# Mutations in a minibinder against a Vibrionaceae C40 family peptidase

Target, a C40 family peptidase from Vibrionaceae (possibly one domain): MISFAKQYLGTRYVWGGITPKGFDCSGFIQYVYKHFDIYIPRTTASYTQLFDKSIPLKKAKVGDLIIFTGTNLKIRKPGHAGIITEVKPGILKFIHSSSSKKHFGVTETSYYQSGYPKRFLTVIQMPNPSKREP

Starting binder: SLFMRRLRRKILRELRRRIREVEALGIRSEDEFISHLNDIRADLEIEAVRSVRRSLGAPMQEALKAVMPIMDEVRELLVEALERWRRRMAQ

All structures and binding outcomes here were predicted, and none was measured.

## Design 1: E45K and Q61R

Binder E45 hydrogen-bonded to the backbone of target R42 and T43 and to the T43 and S46 side chains, while binder Q61 bonded to the target Y39 backbone. Following E45K and Q61R, the predicted complex was far less stable, and the starting design was retained. No reliable binding geometry emerged. Lysine cannot accept hydrogen bonds as glutamate does, a plausible cause, although Q61R may have contributed.

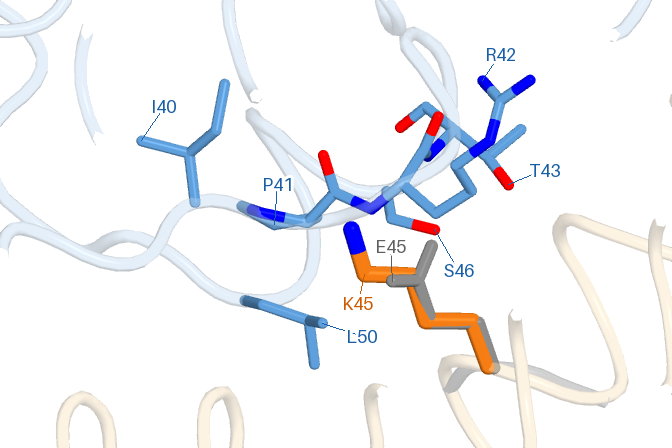
E45K overlaid on the earlier pose near target P41, R42, T43 and S46, with the old side chain gray, the new one orange and target residues blue. Each close-up shows one of several predicted models, with close polar atoms joined by dashes; the text counts only contacts that most of the models share.

## Design 2: E45I and R50S

These mutations replaced the same glutamate and binder R50, which bonded to the target Q49 backbone. The variant was dropped, with much worse predicted binding. It too could not be placed confidently, perhaps because isoleucine left the polar groups of target R42 and T43 without a partner.

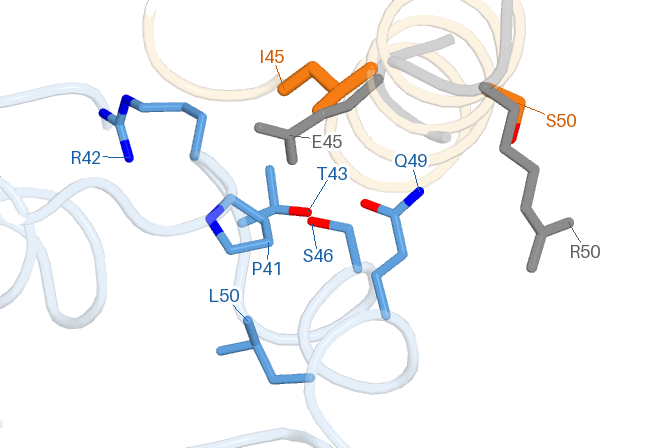
E45I and R50S near target R42, T43, S46 and Q49.

## Design 3: L15V and E45D

Binder L15 had no persistent target contact, whereas E45 lay against target P41 and R42. Once L15V and E45D were introduced, predicted binding tightened, making this the best design so far. V15 stayed off the interface, and D45 kept the hydrogen bonds to target R42, T43 and S46. The shorter carboxylate may hold them with less flexibility, though its effect was not isolated.

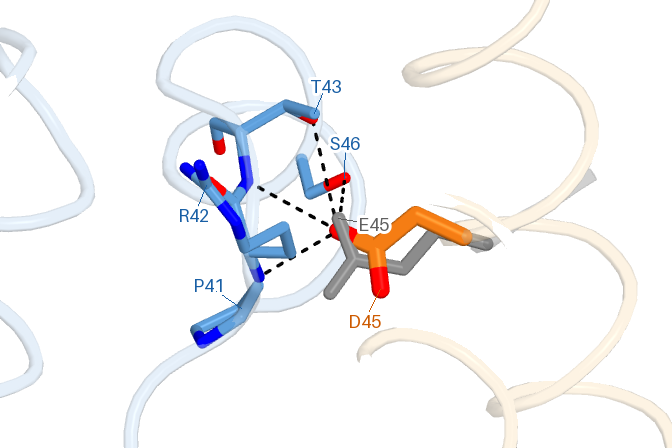
E45D near target P41, R42, T43 and S46.

## Design 4: Q61G, K65W and R75Y

Binder Q61 and K65 rested on target Y39, and binder R75 touched target I18 and bonded to the G16 backbone. Following these mutations, the modelled complex was less stable than Design 3. W65 still met Y39, but G61 hardly reached it, and Y75 traded I18 for a hydrogen bond to target R42. Losing the backbone bonds may have outweighed that gain.

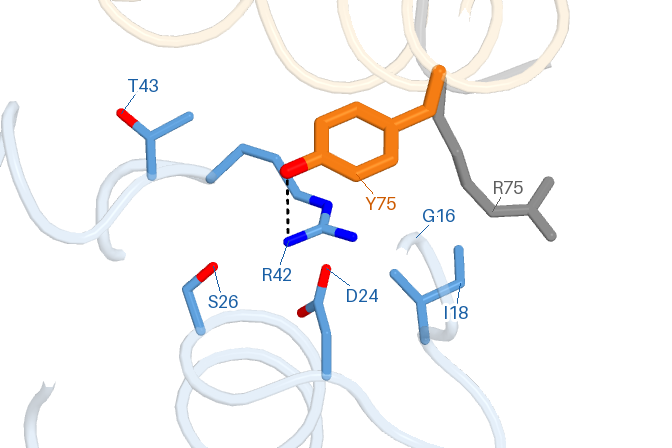
R75Y near target G16, I18 and R42.

## Design 5: L64M and L78M

Binder L64 sat against target Y39, I40, P41 and F51, and binder L78 against target W15. This variant was set aside for weaker predicted binding. Both methionines kept those contacts and M64 added target L50, but binder V79 left W15. Flexible methionines may fit these surfaces less snugly than leucines.

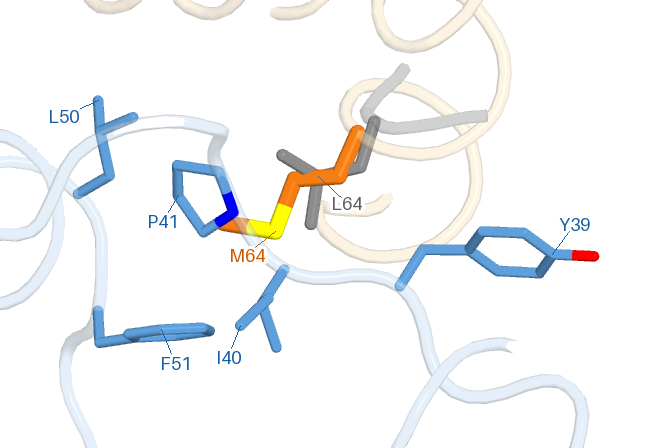
L64M near target Y39, I40, P41, L50 and F51.

## Design 6: D45L, K65R and V79M

Binder D45 bonded to target R42, T43 and S46, while binder K65 and V79 touched target Y39 and W15, respectively. With all three mutated, the binder was predicted to be far weaker, and Design 3 was kept. No dependable pose was found. Removal of the carboxylate was the likeliest cause, echoing Designs 1 and 2.

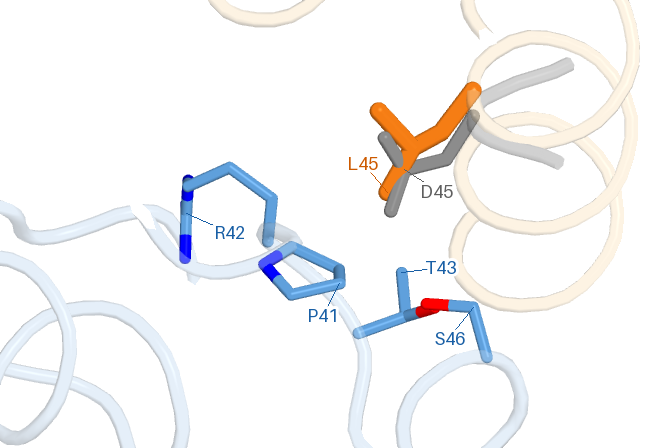
D45L near target R42, T43 and S46.

## Design 7: I46M, R50K and L82M

Binder I46 touched target S46 and Q49, binder R50 met target Q49 and L50, and binder L82 lay on target W15. Following these mutations, predicted stability was about equal, so Design 3 remained. M46 kept S46 and M82 kept W15, but K50 only grazed Q49. A new salt bridge between binder K65 and target D37 may have offset the losses.

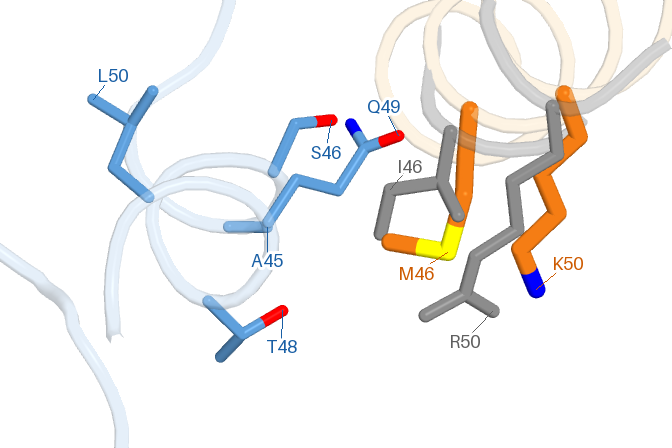
I46M and R50K near target S46, Q49 and L50.

## Design 8: R50K and L78F

Binder R50 bonded to the target Q49 backbone, and binder L78 contacted target W15. The variant was rejected, as its computed binding was worse. K50 touched only target L50. F78 stayed on W15, but binder R41 and V79 lost it. Since Design 7 tolerated R50K, the bulkier phenylalanine was the more likely culprit.

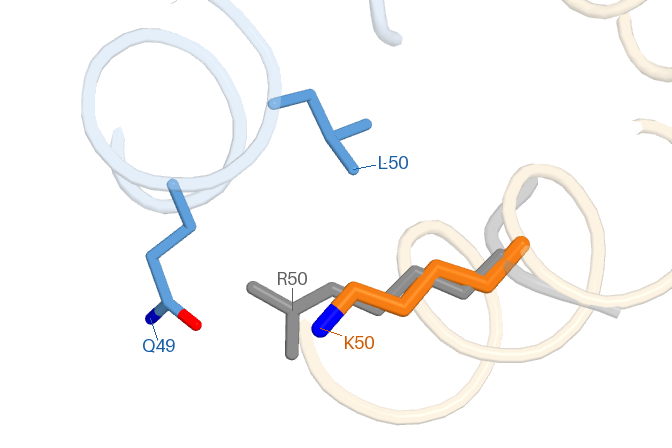
R50K near target Q49 and L50.

## Design 9: N38S and L77E

Binder N38 hydrogen-bonded to target W15, and binder L77 had no lasting target contact. Once N38S and L77E were introduced, the binder was predicted to be tighter and became the best design so far. S38 preserved the bond, E77 remained off the interface, and binder V79 and L82 lost touch with W15. These contacts did not explain the gain.

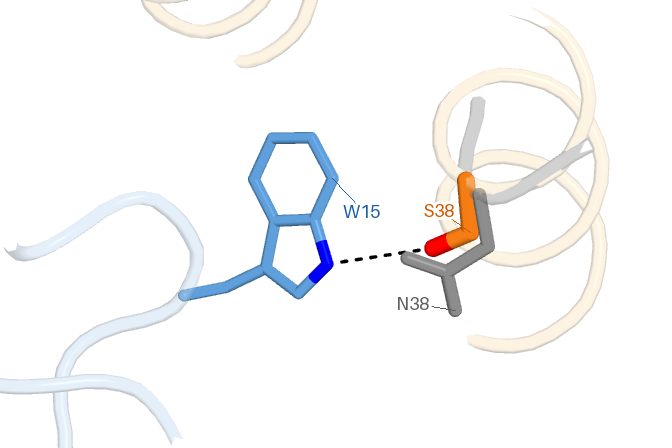
N38S near target W15.

## Design 10: L37A and S38V

Binder L37 packed against target W15, and binder S38 hydrogen-bonded to it. Following L37A and S38V, the predicted complex was less stable than Design 9. Both new residues touched W15, but alanine offers less surface and valine has no hydroxyl to bond with. Either could account for the decline.

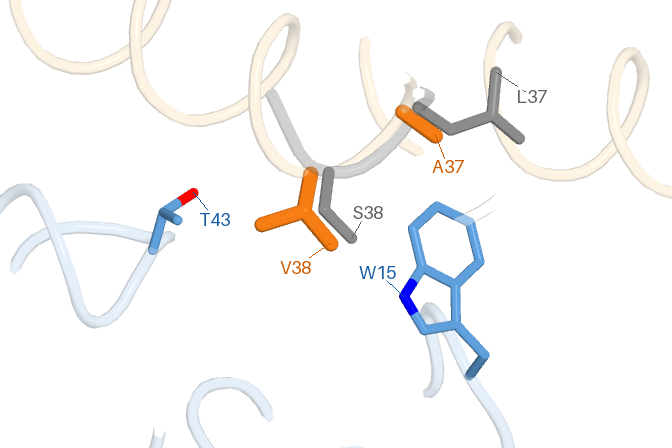
S38V and L37A near target W15 and T43.

## Design 11: R50N, K65M and M68A

Binder R50 met target Q49 and L50, binder K65 lay on target Y39, and binder M68 spanned target Q30, K34 and Y39. This variant was discarded for poorer predicted binding. M65 kept Y39, but N50 only brushed L50 and A68 made no stable contact. The shortened side chains probably left both patches uncovered.

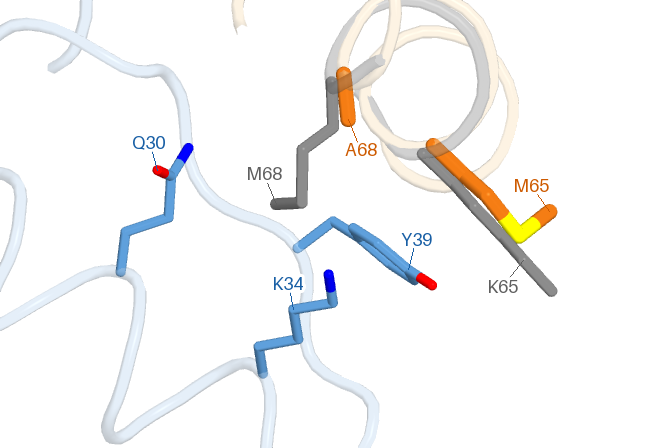
M68A and K65M near target Q30, K34 and Y39.

## Design 12: S38N and R41M

Binder S38 bonded to target W15. Binder R41 lay against target W15, R42 and T43 and formed a salt bridge with D24, but placed its charge near that of R42. With S38N and R41M, predicted binding was neither tighter nor weaker, and Design 9 stood. N38 kept the hydrogen bond and M41 the packing. Relief of charge repulsion may have balanced the lost salt bridge.

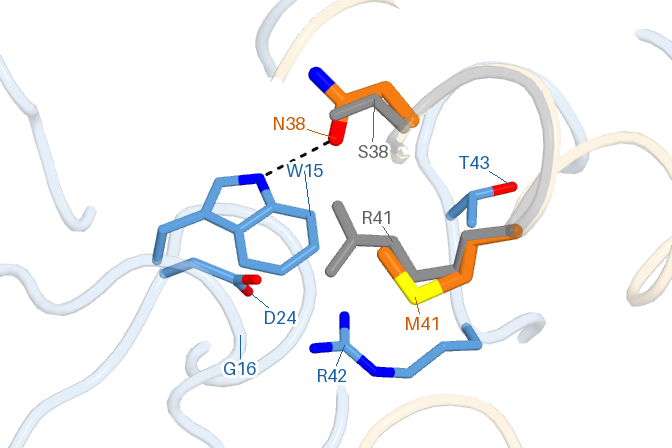
R41M and S38N near target W15, D24, R42 and T43.

## Design 13: R41M, A48S and E83R

Binder R41 sat near both target D24 and R42, while binder A48 and E83 had no regular target contacts. Following these mutations, the modelled complex was more stable, giving a new best design so far. M41 again packed against target W15, R42 and T43, binder L82 regained W15, and S48 and R83 stayed clear of the target. A neutral side chain may suit this site of mixed charge, but Design 12 showed no gain, so R41M alone could not be credited.

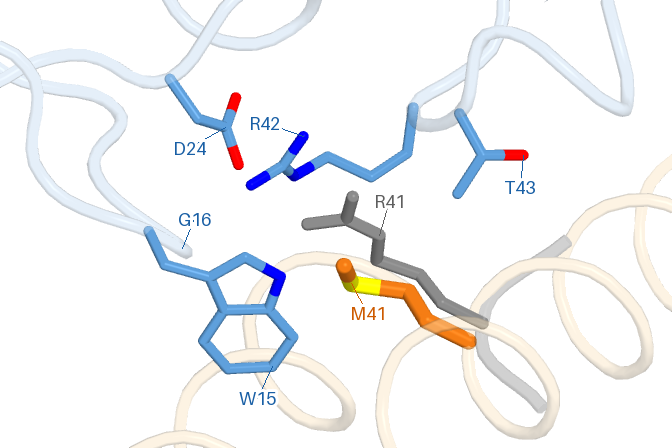
R41M near target W15, D24, R42 and T43.

## Design 14: S1N and I34K

Binder S1 lay off the interface, and binder I34 touched target W15. The variant brought no real gain or loss in predicted binding and was not carried forward. N1 made no persistent contact, and K34 still met W15, although binder M41 lost it. The hydrocarbon stem of lysine may have stood in for isoleucine.

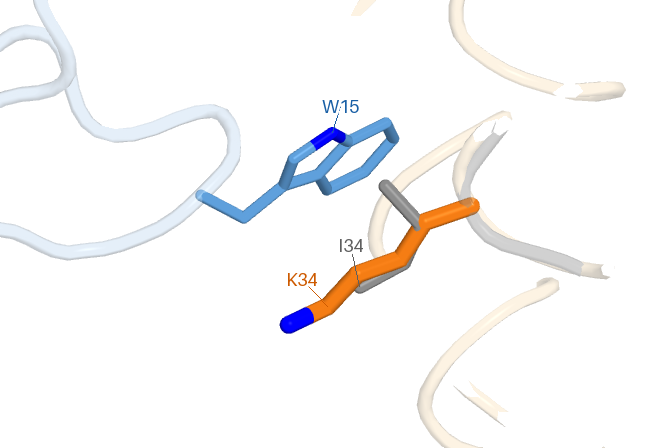
I34K near target W15.

## Design 15: S38W, D45L and L82W

Binder S38 and L82 contacted target W15, and binder D45 bonded to target R42 and T43. Once these mutations were introduced, predicted binding became far weaker than in Design 13. W82 touched W15, W38 spread over target W15, D24 and T43, and L45 lay against target P41 and L50. The added packing apparently could not replace the hydrogen bonds lost at positions 38 and 45.

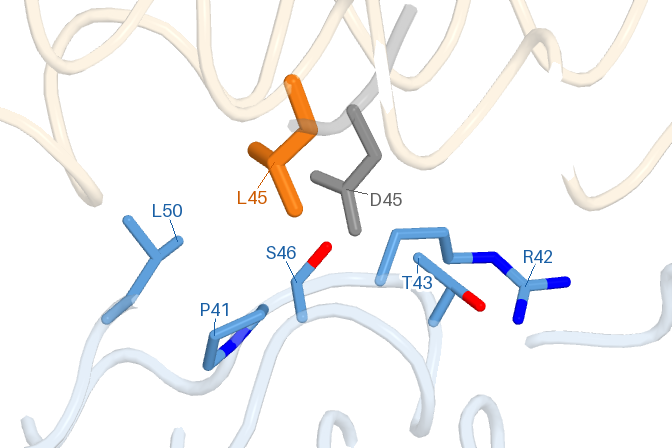
D45L near target P41, R42, T43 and L50.

## Design 16: I34Y and A42N

Binder I34 rested on target W15, and binder A42 lightly touched target T43 and A45. Following I34Y and A42N, the predicted complex was much less stable, leaving Design 13 in place. Y34 kept W15, and N42 packed against T43 and A45 and bonded to T43, but binder S38 lost its bond to W15. The larger side chains may have displaced the binder's second helix.

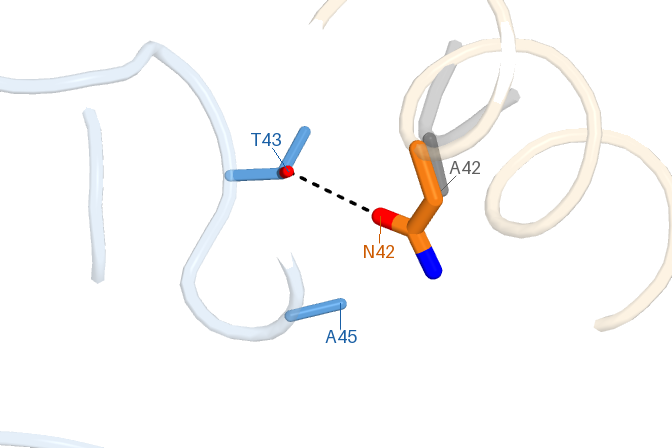
A42N near target T43 and A45.

## Design 17: R50K, Q61L and L78F

Binder R50 by now only grazed target Q49, binder Q61 bonded to the target Y39 backbone, and binder L78 touched target W15. This variant was dropped, with far worse predicted binding. K50 had no consistent contact, F78 stayed on W15, and L61 touched Y39 without the hydrogen bond. That loss probably added to the penalty seen in Design 8.

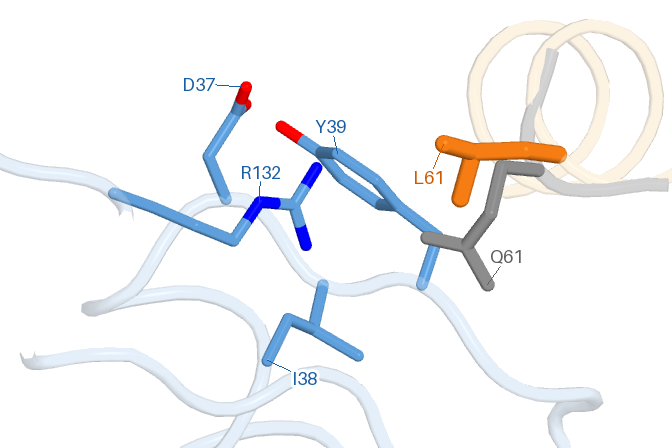
Q61L near target D37, I38 and Y39.

## The final design and the target's preferences

Design 13 was the best overall, with a confidently modelled interface and far better predicted binding than the start. It carried L15V, N38S, R41M, E45D, A48S, L77E and E83R.

Final binder: SLFMRRLRRKILREVRRRIREVEALGIRSEDEFISHLSDIMADLDIESVRSVRRSLGAPMQEALKAVMPIMDEVREELVEALRRWRRRMAQ

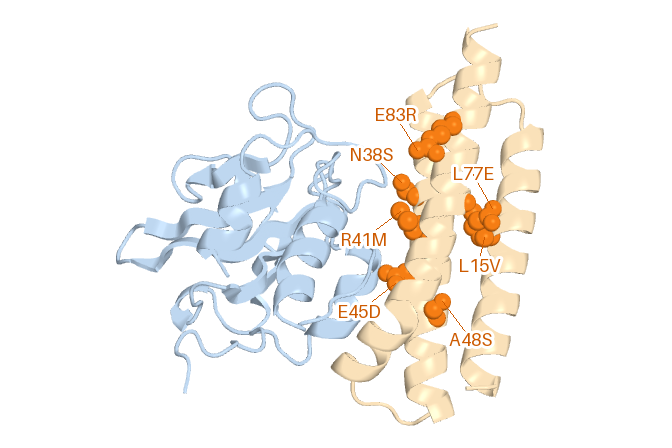
The final complex, with the target pale blue, the binder pale orange and side chains that differ from the start as orange spheres.

Mutations were always combined, so preferences at single positions are inferences. The predictions most clearly favored a carboxylate at binder position 45, facing the backbone of target R42 and T43. Every design with a basic or hydrophobic residue there fared far worse.

Around target W15, they favored leucine at binder 37 and 78, serine or asparagine at 38 for the hydrogen bond, and methionine or arginine at 41. Binder 34 tolerated lysine and 82 methionine. Around target Y39, they favored glutamine at binder 61 for the backbone bond, leucine at 64, methionine at 68 and lysine at 65, which also paired with target D37. Binder R75 supplied a further backbone bond, to target G16.

The predictions argued against trading these hydrogen bonds for hydrophobic contact, placing aromatic residues around target W15, shortening binder M68 or, more tentatively, enlarging binder A42.